# Fitting a nanobody to a NIPSNAP domain

Arginine is an awkward side chain to cover with another protein. Its charged tip is comfortable in water, and a binder that displaces that water must offer carboxylates or other hydrogen-bond acceptors in return. The target here, a bacterial NIPSNAP domain-containing protein, presented several arginines among the hydrophobic side chains of its helices and strands, so a binder had to accommodate both kinds of chemistry at once.

Target sequence: MYEYRYYRCKVGKTKVFAEAITKAMSVRERHSKNVCIWITDTGQPNEVSHLWVYTDLNHRAEARAAAAADPDWKEFLKDGPDRLDEMHASILMPWSHSPLK

Starting nanobody sequence: QVQLQESGGGLVQAGGSLRLSCAASGRTFSNYDVGWFRQAPGKEREFVATIDSLGFDMYYTDSVKGRFTISRDNAKNTVYLQMNSLKPDDTAVYYCAAGFDLDGPPVEEEDFAYWGQGTQVTVSS

A model of the two together, with the target as the first chain:
């Protein structure tokens, strides 16, 4: 089970937002695996996307609860709204021919 | 821009129930975590409950666990707080708040960008 997260950042905030997620990453990686973090190179600017893998929704809930105890994660949450214009999240299942299962 | 409006507050006897509603306009709730906060007279505003943008993760302050249930209906663009077994200590103005889903449980006021005007809940003994 995968979670795709998309963020459209305010002008000039994309690097700071990506760095804030990276700083909090050590807490999340104890409970889930990051597949990728992307910054859009061409097309619509100021986008950060990332992909996570979970065994199920309970694992996702446990990972989110573990992050809640981390001061760096709380700091990321406080500054997040000021950096973003838009976000979306989706739960994805791999297609049968996907290299990632 | 998201505009939030609470409803469903009122006067109830201890042990009773109320359901609060938070309706959004301007944009859909589907991109947002939504929370309920409350402020009793002479106290700081405190966290009550949150629900994530997908509706899978719910978090509650300890004093309301097992009594309050947060839920959402994204088709109706509305979030609910079902309050059961109400106590006089639950008397407060209840506020709905919304913020971007940043993949963590937001429990601080600073985590939420948009706020409703509040609805009064009064629990009599």
């Amino acid at each position: 089970m995968y979670e795709y997260r998309y963020y459209r950042c305010k002008v000039g905030k994309t690097k700071v937002f990506a760095e804030a997620i990276t700083k909090a990453m050590s807490v999340r990686e104890r409970h889930s695996k990051n597949v990728c973090i992307w910054i859009t190179d061409t097309g619509q600017p100021n986008e950060v996307s990332h992909l996570w893998v979970y065994t199920d929704l309970n694992h996702r809930a446990e990972a989110r609860a573990a992050a809640a105890a981390d001061p760096d994660w709380k700091e990321f949450l406080k500054d997040g709204p000021d950096r973003l214009d838009e976000m979306h999240a989706s739960i994805l299942m791999p297609w049968s021919h996907s290299p990632l299962k | 821009q998201v505009q939030l409006q609470e409803s469903g507050g009122g006067l109830v006897q201890a042990g009773g129930s109320l359901r609060l509603s938070c309706a959004a306009s301007g944009r859909t709730f589907s991109n947002y975590d939504v929370g309920w906060f409350r402020q009793a007279p002479g106290k700081e505003r405190e966290f009550v409950a949150t629900i994530d943008s997908l509706g899978f993760d719910m978090y509650y302050t300890d004093s309301v666990k097992g009594r309050f249930t947060i839920s959402r209906d994204n088709a109706k663009n509305t979030v609910y707080l079902q309050m059961n077994s109400l106590k006089p200590d639950d008397t407060a103005v209840y506020y709905c708040a919304a913020g971007f889903d940043l993949d963590g449980p937001p429990v601080e006021e600073e985590d939420f960008a948009y706020w409703g005007q509040g609805t009064q809940v009064t629990v009599s003994s």

Every structure and binding effect described here was predicted by computation, not measured. A script chose the mutations and applied them to the best design so far, called the parent sequence. Residues are numbered sequentially along each chain, not by an antibody scheme.

## Mutant 1: D101T+L102V+G104S

The D101T+L102V+G104S mutant gave a large loss in predicted affinity. In the parent's CDR3 loop, Asp101 formed salt bridges with target Arg5 and Arg64, Leu102 nestled against target Phe76, Leu77, Gly80 and Pro81, and Gly104 only grazed the surface. The mutant could not be placed reliably on the target. Lost charge and a shorter hydrophobic side chain were both plausible causes, but no mutation could be singled out.

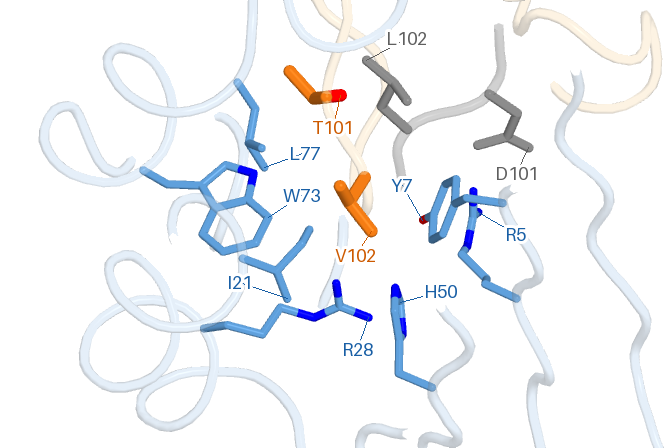
L102V and D101T, with old side chains in gray, new ones in orange and target residues, including Arg5, Tyr7 and Leu77, in blue. The close-ups each come from a single predicted structure, whose polar contacts are dashed; the text counts only contacts that most of the models share.

## Mutant 2: D57M+F100L+E110D

With D57M+F100L+E110D made, binding was expected to be far poorer. Binder Asp57 had paired with target Arg64, and binder Phe100 had lain along target residues Leu84 to Met87, while binder Glu110 was peripheral. No dependable complex emerged to show which change mattered most.

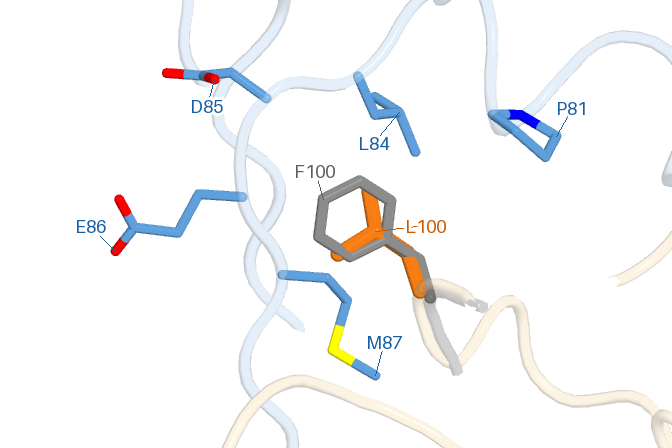
F100L beside target Pro81, Leu84, Asp85, Glu86 and Met87.

## Mutant 3: D52N+D101W

In terms of predicted binding, D52N+D101W was a long step backward from the parent sequence. Binder Asp52, in CDR2, had formed a salt bridge with target Arg60, so this mutant removed acids facing arginines in both CDR2 and CDR3. Its binding geometry was uncertain, perhaps because neither asparagine nor tryptophan can balance a positive charge.

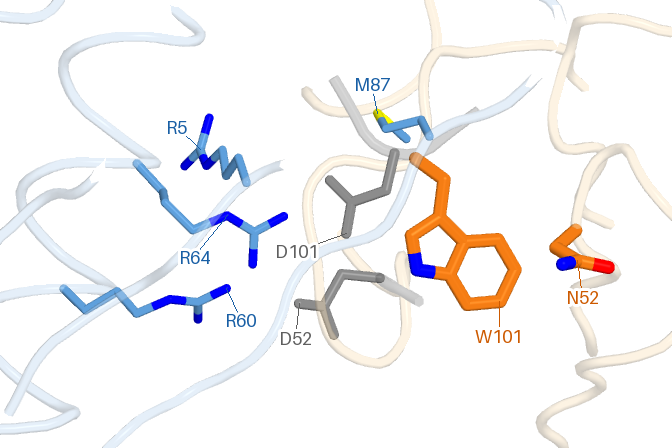
D101W and D52N with target Arg5, Arg60, Arg64 and Met87.

## Mutant 4: F100W

Carrying F100W, the binder was essentially unchanged in predicted binding. Tryptophan kept phenylalanine's contacts along target Leu84 to Met87 and also reached Pro81. There appeared to be room for a larger ring but little reward for it, and the parent sequence stayed.

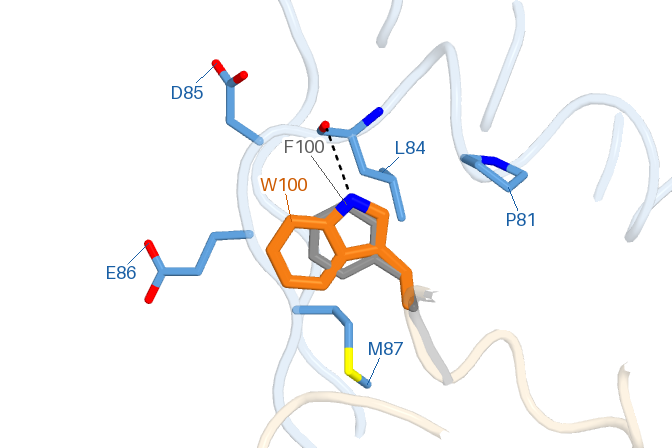
F100W alongside target Pro81 and Leu84 through Met87.

## Mutant 5: D57Y

Modelled binding with D57Y worsened sharply. Binder Asp57 had rested against target Ala61 while pairing with Arg64, whereas the tyrosine mutant had no trustworthy placement. A bulky ring may have been hard to fit so close to this target helix.

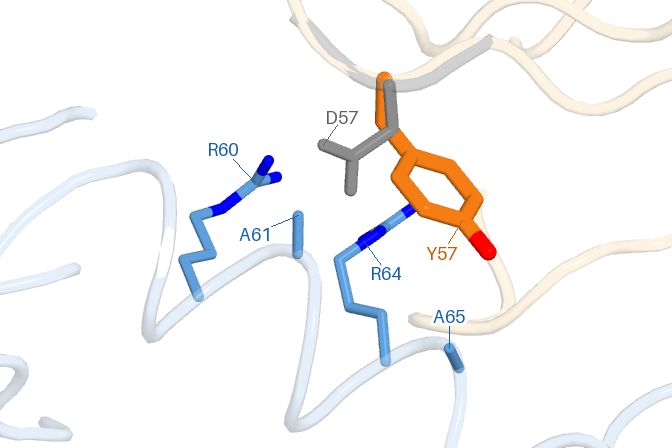
D57Y laid onto the parent's pose, near target Arg60, Ala61, Arg64 and Ala65.

## Mutant 6: D52N+D101S

Under D52N+D101S, predicted affinity moved steeply downward. The binder again lost the acids facing target Arg5, Arg60 and Arg64, and no convincing complex formed. Small serine fared as badly as large tryptophan, which suggested missing charge rather than size, although the shared D52N could have accounted for both results.

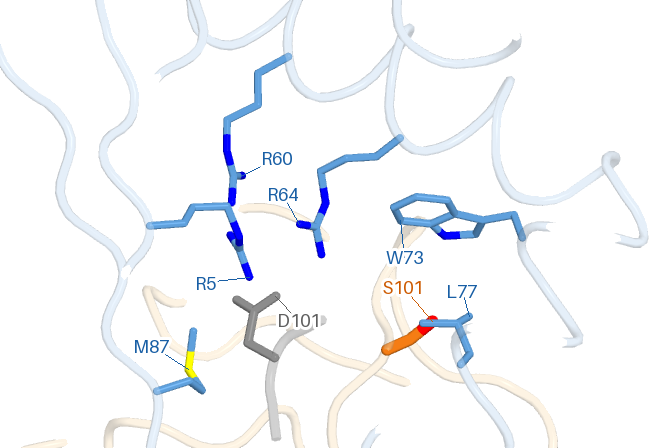
D101S superimposed on the parent's pose, with target residues including Arg5, Arg64 and Met87.

## Mutant 7: D57S+D103G

The D57S+D103G mutant produced a gain in predicted affinity and became the parent sequence. Binder Ser57 gave up the salt bridge to target Arg64 but stayed against Ala61 and hydrogen-bonded to Arg60. Binder Asp103 had paired with target Arg5, Arg28 and Arg64, yet also sat near the like charge of target Glu3. Glycine kept only the backbone hydrogen bond to Arg28.

Elsewhere, binder Asp33 picked up a salt bridge to target Arg64, and binder Tyr59 met target Ala65. Relief of repulsion or crowding may have outweighed the lost ion pairs, though neither mutation was tested alone.

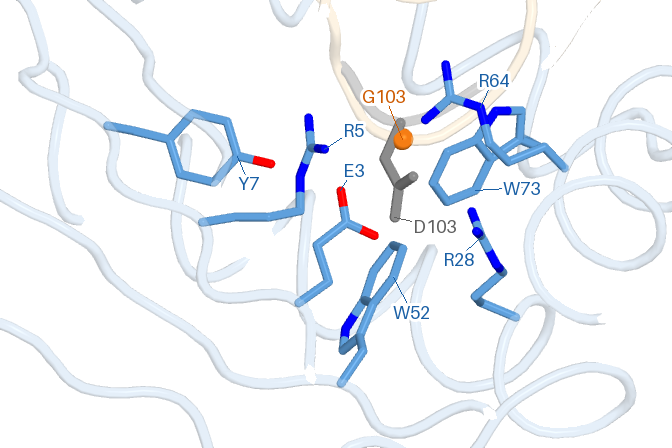
D103G among target residues including Glu3, Arg5, Arg28, Arg64 and Trp73.

## Mutant 8: D52N

With D52N made alone, binding was predicted to be much poorer. Binder Asp52 had paired with target Arg60 and leaned on Arg64, and without it the nanobody's position became uncertain. Asparagine is nearly the same shape as aspartate but neutral, so the charge was probably what counted.

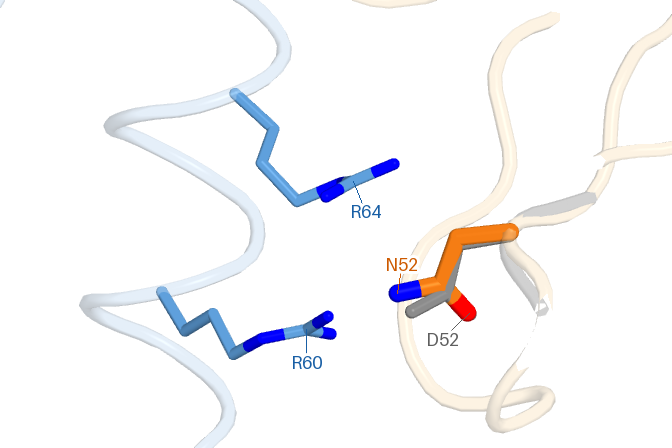
D52N overlaid on the parent's pose, beside target Arg60 and Arg64.

## Mutant 9: D52R+D101N+G103Y

For computed binding, D52R+D101N+G103Y was a major setback relative to the parent sequence. It put a positive charge opposite target Arg60, neutralized the acid serving target Arg5 and Arg64, and added a large ring where glycine had bonded to target Arg28. Any of these might explain why no reliable complex was found.

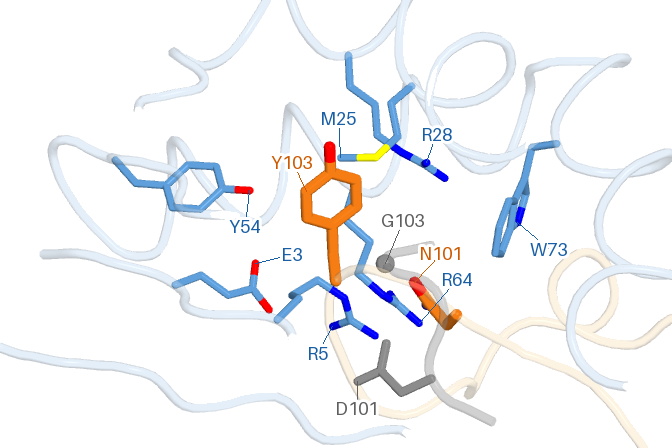
D101N and G103Y with target residues including Glu3, Arg5, Arg28 and Arg64.

## Mutant 10: F56L

Carrying F56L, the binder was predicted to bind about as well as the parent sequence. In CDR2, leucine preserved phenylalanine's contact with target Leu57 and added Ile91. Binder Asp52 gained a salt bridge to target Arg64, while binder Ser57 lost touch with target Ala61. These shifts brought no clear benefit, and the mutation was not kept.

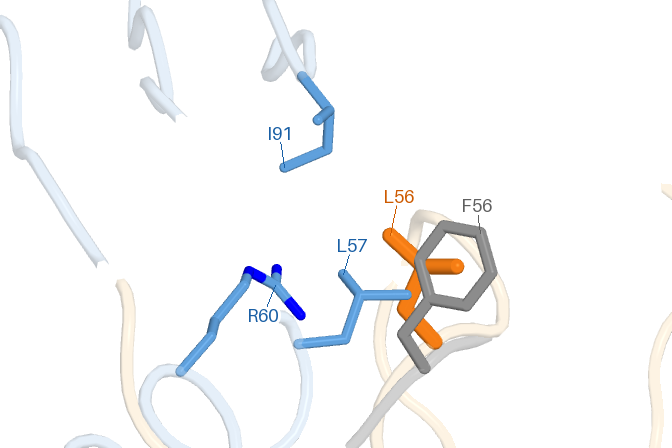
F56L near target Leu57, Arg60 and Ile91.

## Mutant 11: F100W

Predicted binding with F100W held steady on this newer parent. Binder Phe100 already covered target Pro81 and Leu84 to Met87, and tryptophan added a hydrogen bond to the Pro81 backbone. Such a bond may merely replace one made to water. Phenylalanine stayed.

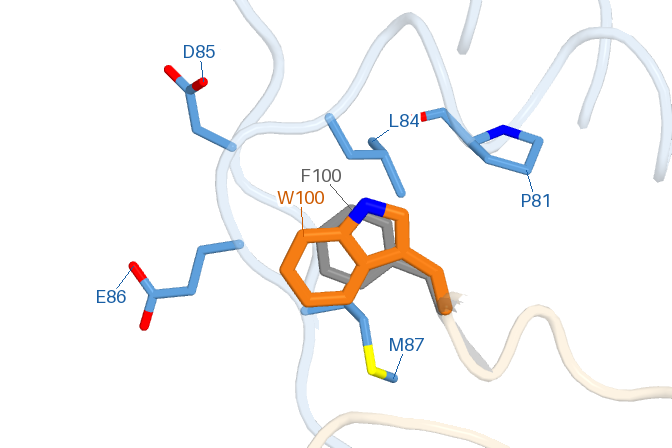
F100W with target Pro81, Leu84, Asp85, Glu86 and Met87.

## Mutant 12: N31S+G104A+D111F

Under N31S+G104A+D111F, computed affinity moved upward, and all three mutations entered the parent sequence. In CDR1, Ser31 exchanged asparagine's hydrogen bond to target His88 for one to the Met87 backbone, and nearby binder Thr28 met target Glu86. In CDR3, Ala104 settled against target Ala67 and Ala68, where glycine had made little contact, and Phe111 extended its position's reach from target Leu77 to Lys78.

Binder Tyr59 lost its packing against target Ala65. Better nonpolar contact from CDR3 was a plausible source of the gain, but the credit belonged to the set.

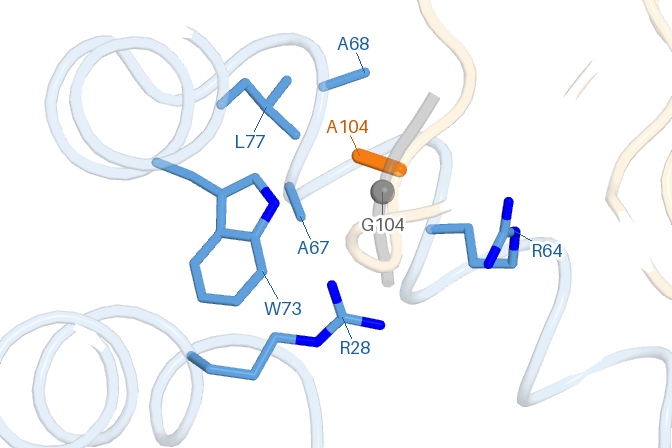
G104A facing target residues including Arg64, Ala67, Ala68 and Trp73.

## Mutant 13: E110A

The E110A mutant showed a loss of predicted affinity. Binder Glu110 had only brushed target Lys78, and alanine only brushed Pro81, so local contacts did not explain it. Farther away, binder Thr28 and Ser31 let go of target Glu86 and Met87, while binder Ser57 and Tyr59 engaged target Arg64 and Ala65, hinting that the nanobody had shifted.

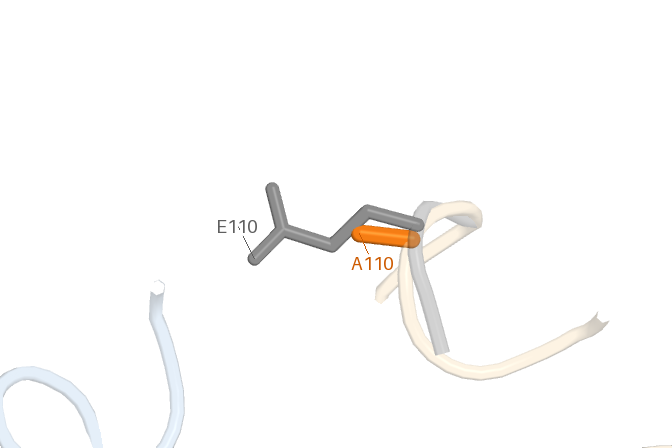
E110A, with the parent laid onto the mutant's pose and no target residue close enough to draw.

## Mutant 14: Y59R

With Y59R made, binding was expected to be comparable, and the parent sequence stood. Both side chains skimmed target Ala65 from the edge of CDR2, which probably explained the tolerance. Meanwhile, binder Leu102 gained contact with target Tyr7, and binder Ser57 lost its hydrogen bond to target Arg60.

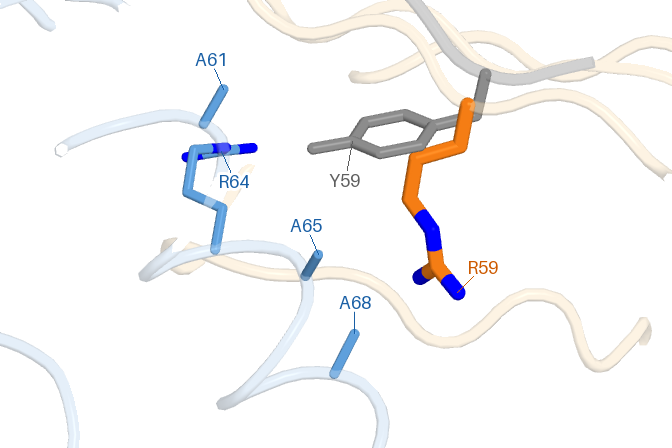
Y59R near target Ala61, Arg64, Ala65 and Ala68.

## Mutant 15: V107I

In terms of predicted binding, V107I was neither a gain nor a loss, and it was set aside. Neither side chain made lasting contact with the target from this CDR3 position, so the extra carbon presumably had nothing to act on.

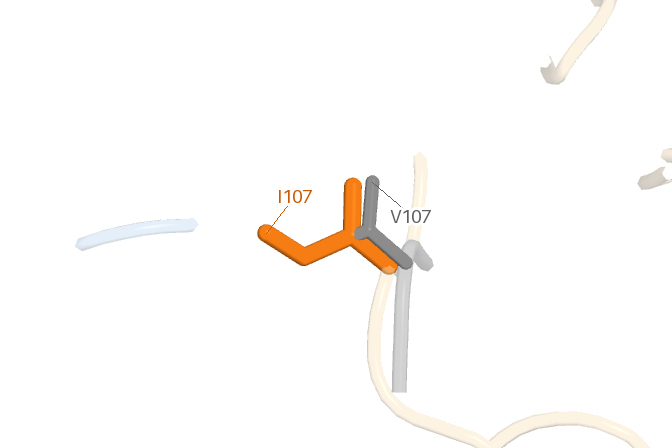
V107I, with no target residue near enough to be shown.

## Mutant 16: F56L

Carrying F56L, the binder this time improved in predicted binding, and the mutation was kept. Binder Phe56 now touched target Leu57 and Ile91, while leucine retained only Ile91. These contacts did not account for the gain. The contrast with mutant 10 suggested that the effect depended on the surrounding sequence.

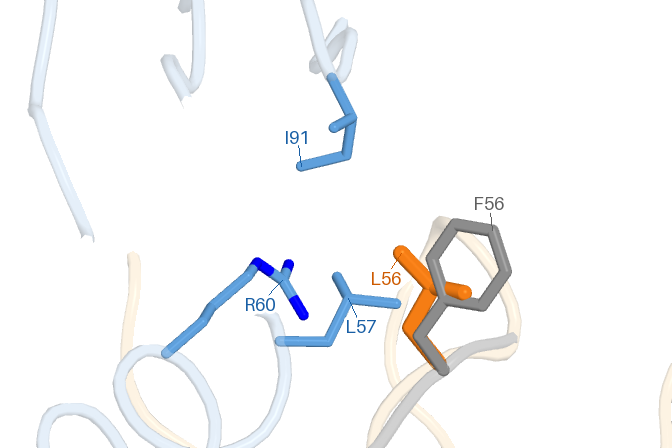
F56L beside target Leu57, Arg60 and Ile91.

## Mutant 17: P105T

Modelled binding with P105T improved, making this the new parent sequence. Binder Pro105 had pressed against target Arg64 and Ala68, which threonine scarcely reached. Instead, binder Pro106 came onto target Ala68, while binder Phe111 lost contact with target Lys78. Removing proline's backbone restraint may have let CDR3 settle more favorably.

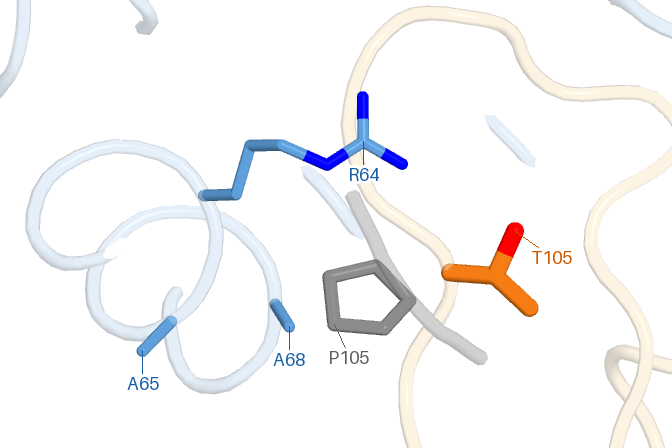
P105T next to target Arg64, Ala65 and Ala68.

## The resulting nanobody

The best design was mutant 17, which carried N31S+F56L+D57S+D103G+G104A+P105T+D111F. It was predicted to bind far better than the starting nanobody, with a confidently modelled interface.

Final sequence: QVQLQESGGGLVQAGGSLRLSCAASGRTFSSYDVGWFRQAPGKEREFVATIDSLGLSMYYTDSVKGRFTISRDNAKNTVYLQMNSLKPDDTAVYYCAAGFDLGATPVEEEFFAYWGQGTQVTVSS

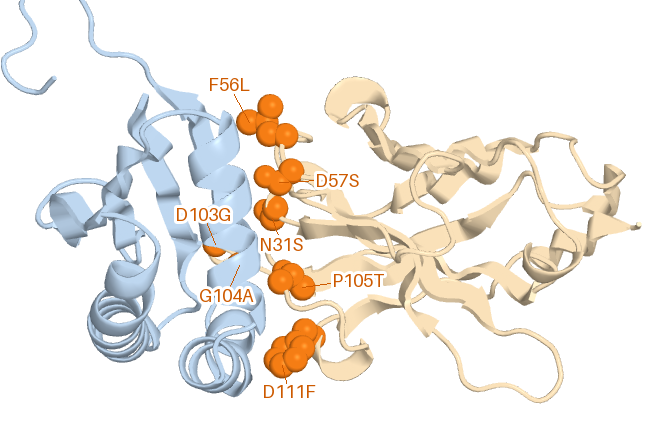
The whole final complex, with the target in pale blue, the binder in pale orange and side chains that differ from the start as orange spheres.

## What this target wants from a binder

The predictions favored well-placed acids facing the target's arginines. In the final model, binder Asp52 paired with Arg60 and Arg64, Asp101 with Arg5 and Arg64, and Asp33 with Arg64. The evidence was strongest for Asp52, where even asparagine was very costly. Every mutant lacking Asp101 also fared badly, though each carried other changes. Binder position 103, near target Glu3, did not need an acid: glycine there, introduced with serine at 57, was preferred.

Around these charges, the models favored nonpolar contact. Binder position 100 accepted either phenylalanine or tryptophan near target Pro81 and Leu84, Leu102 lay against target Tyr7, Phe76 and Leu77, and Leu54 and Leu56 covered target Ile91. Binder Ala104 and Phe111, which arrived together with Ser31, joined Pro106 against the target's helices, and threonine was preferred to proline at 105.

Binder positions 59 and 107 tolerated the substitutions tried. The predictions argued against neutralizing binder Asp52 and probably Asp101, placing a bulky side chain at 57, or trimming Glu110 to alanine, however peripheral it looked.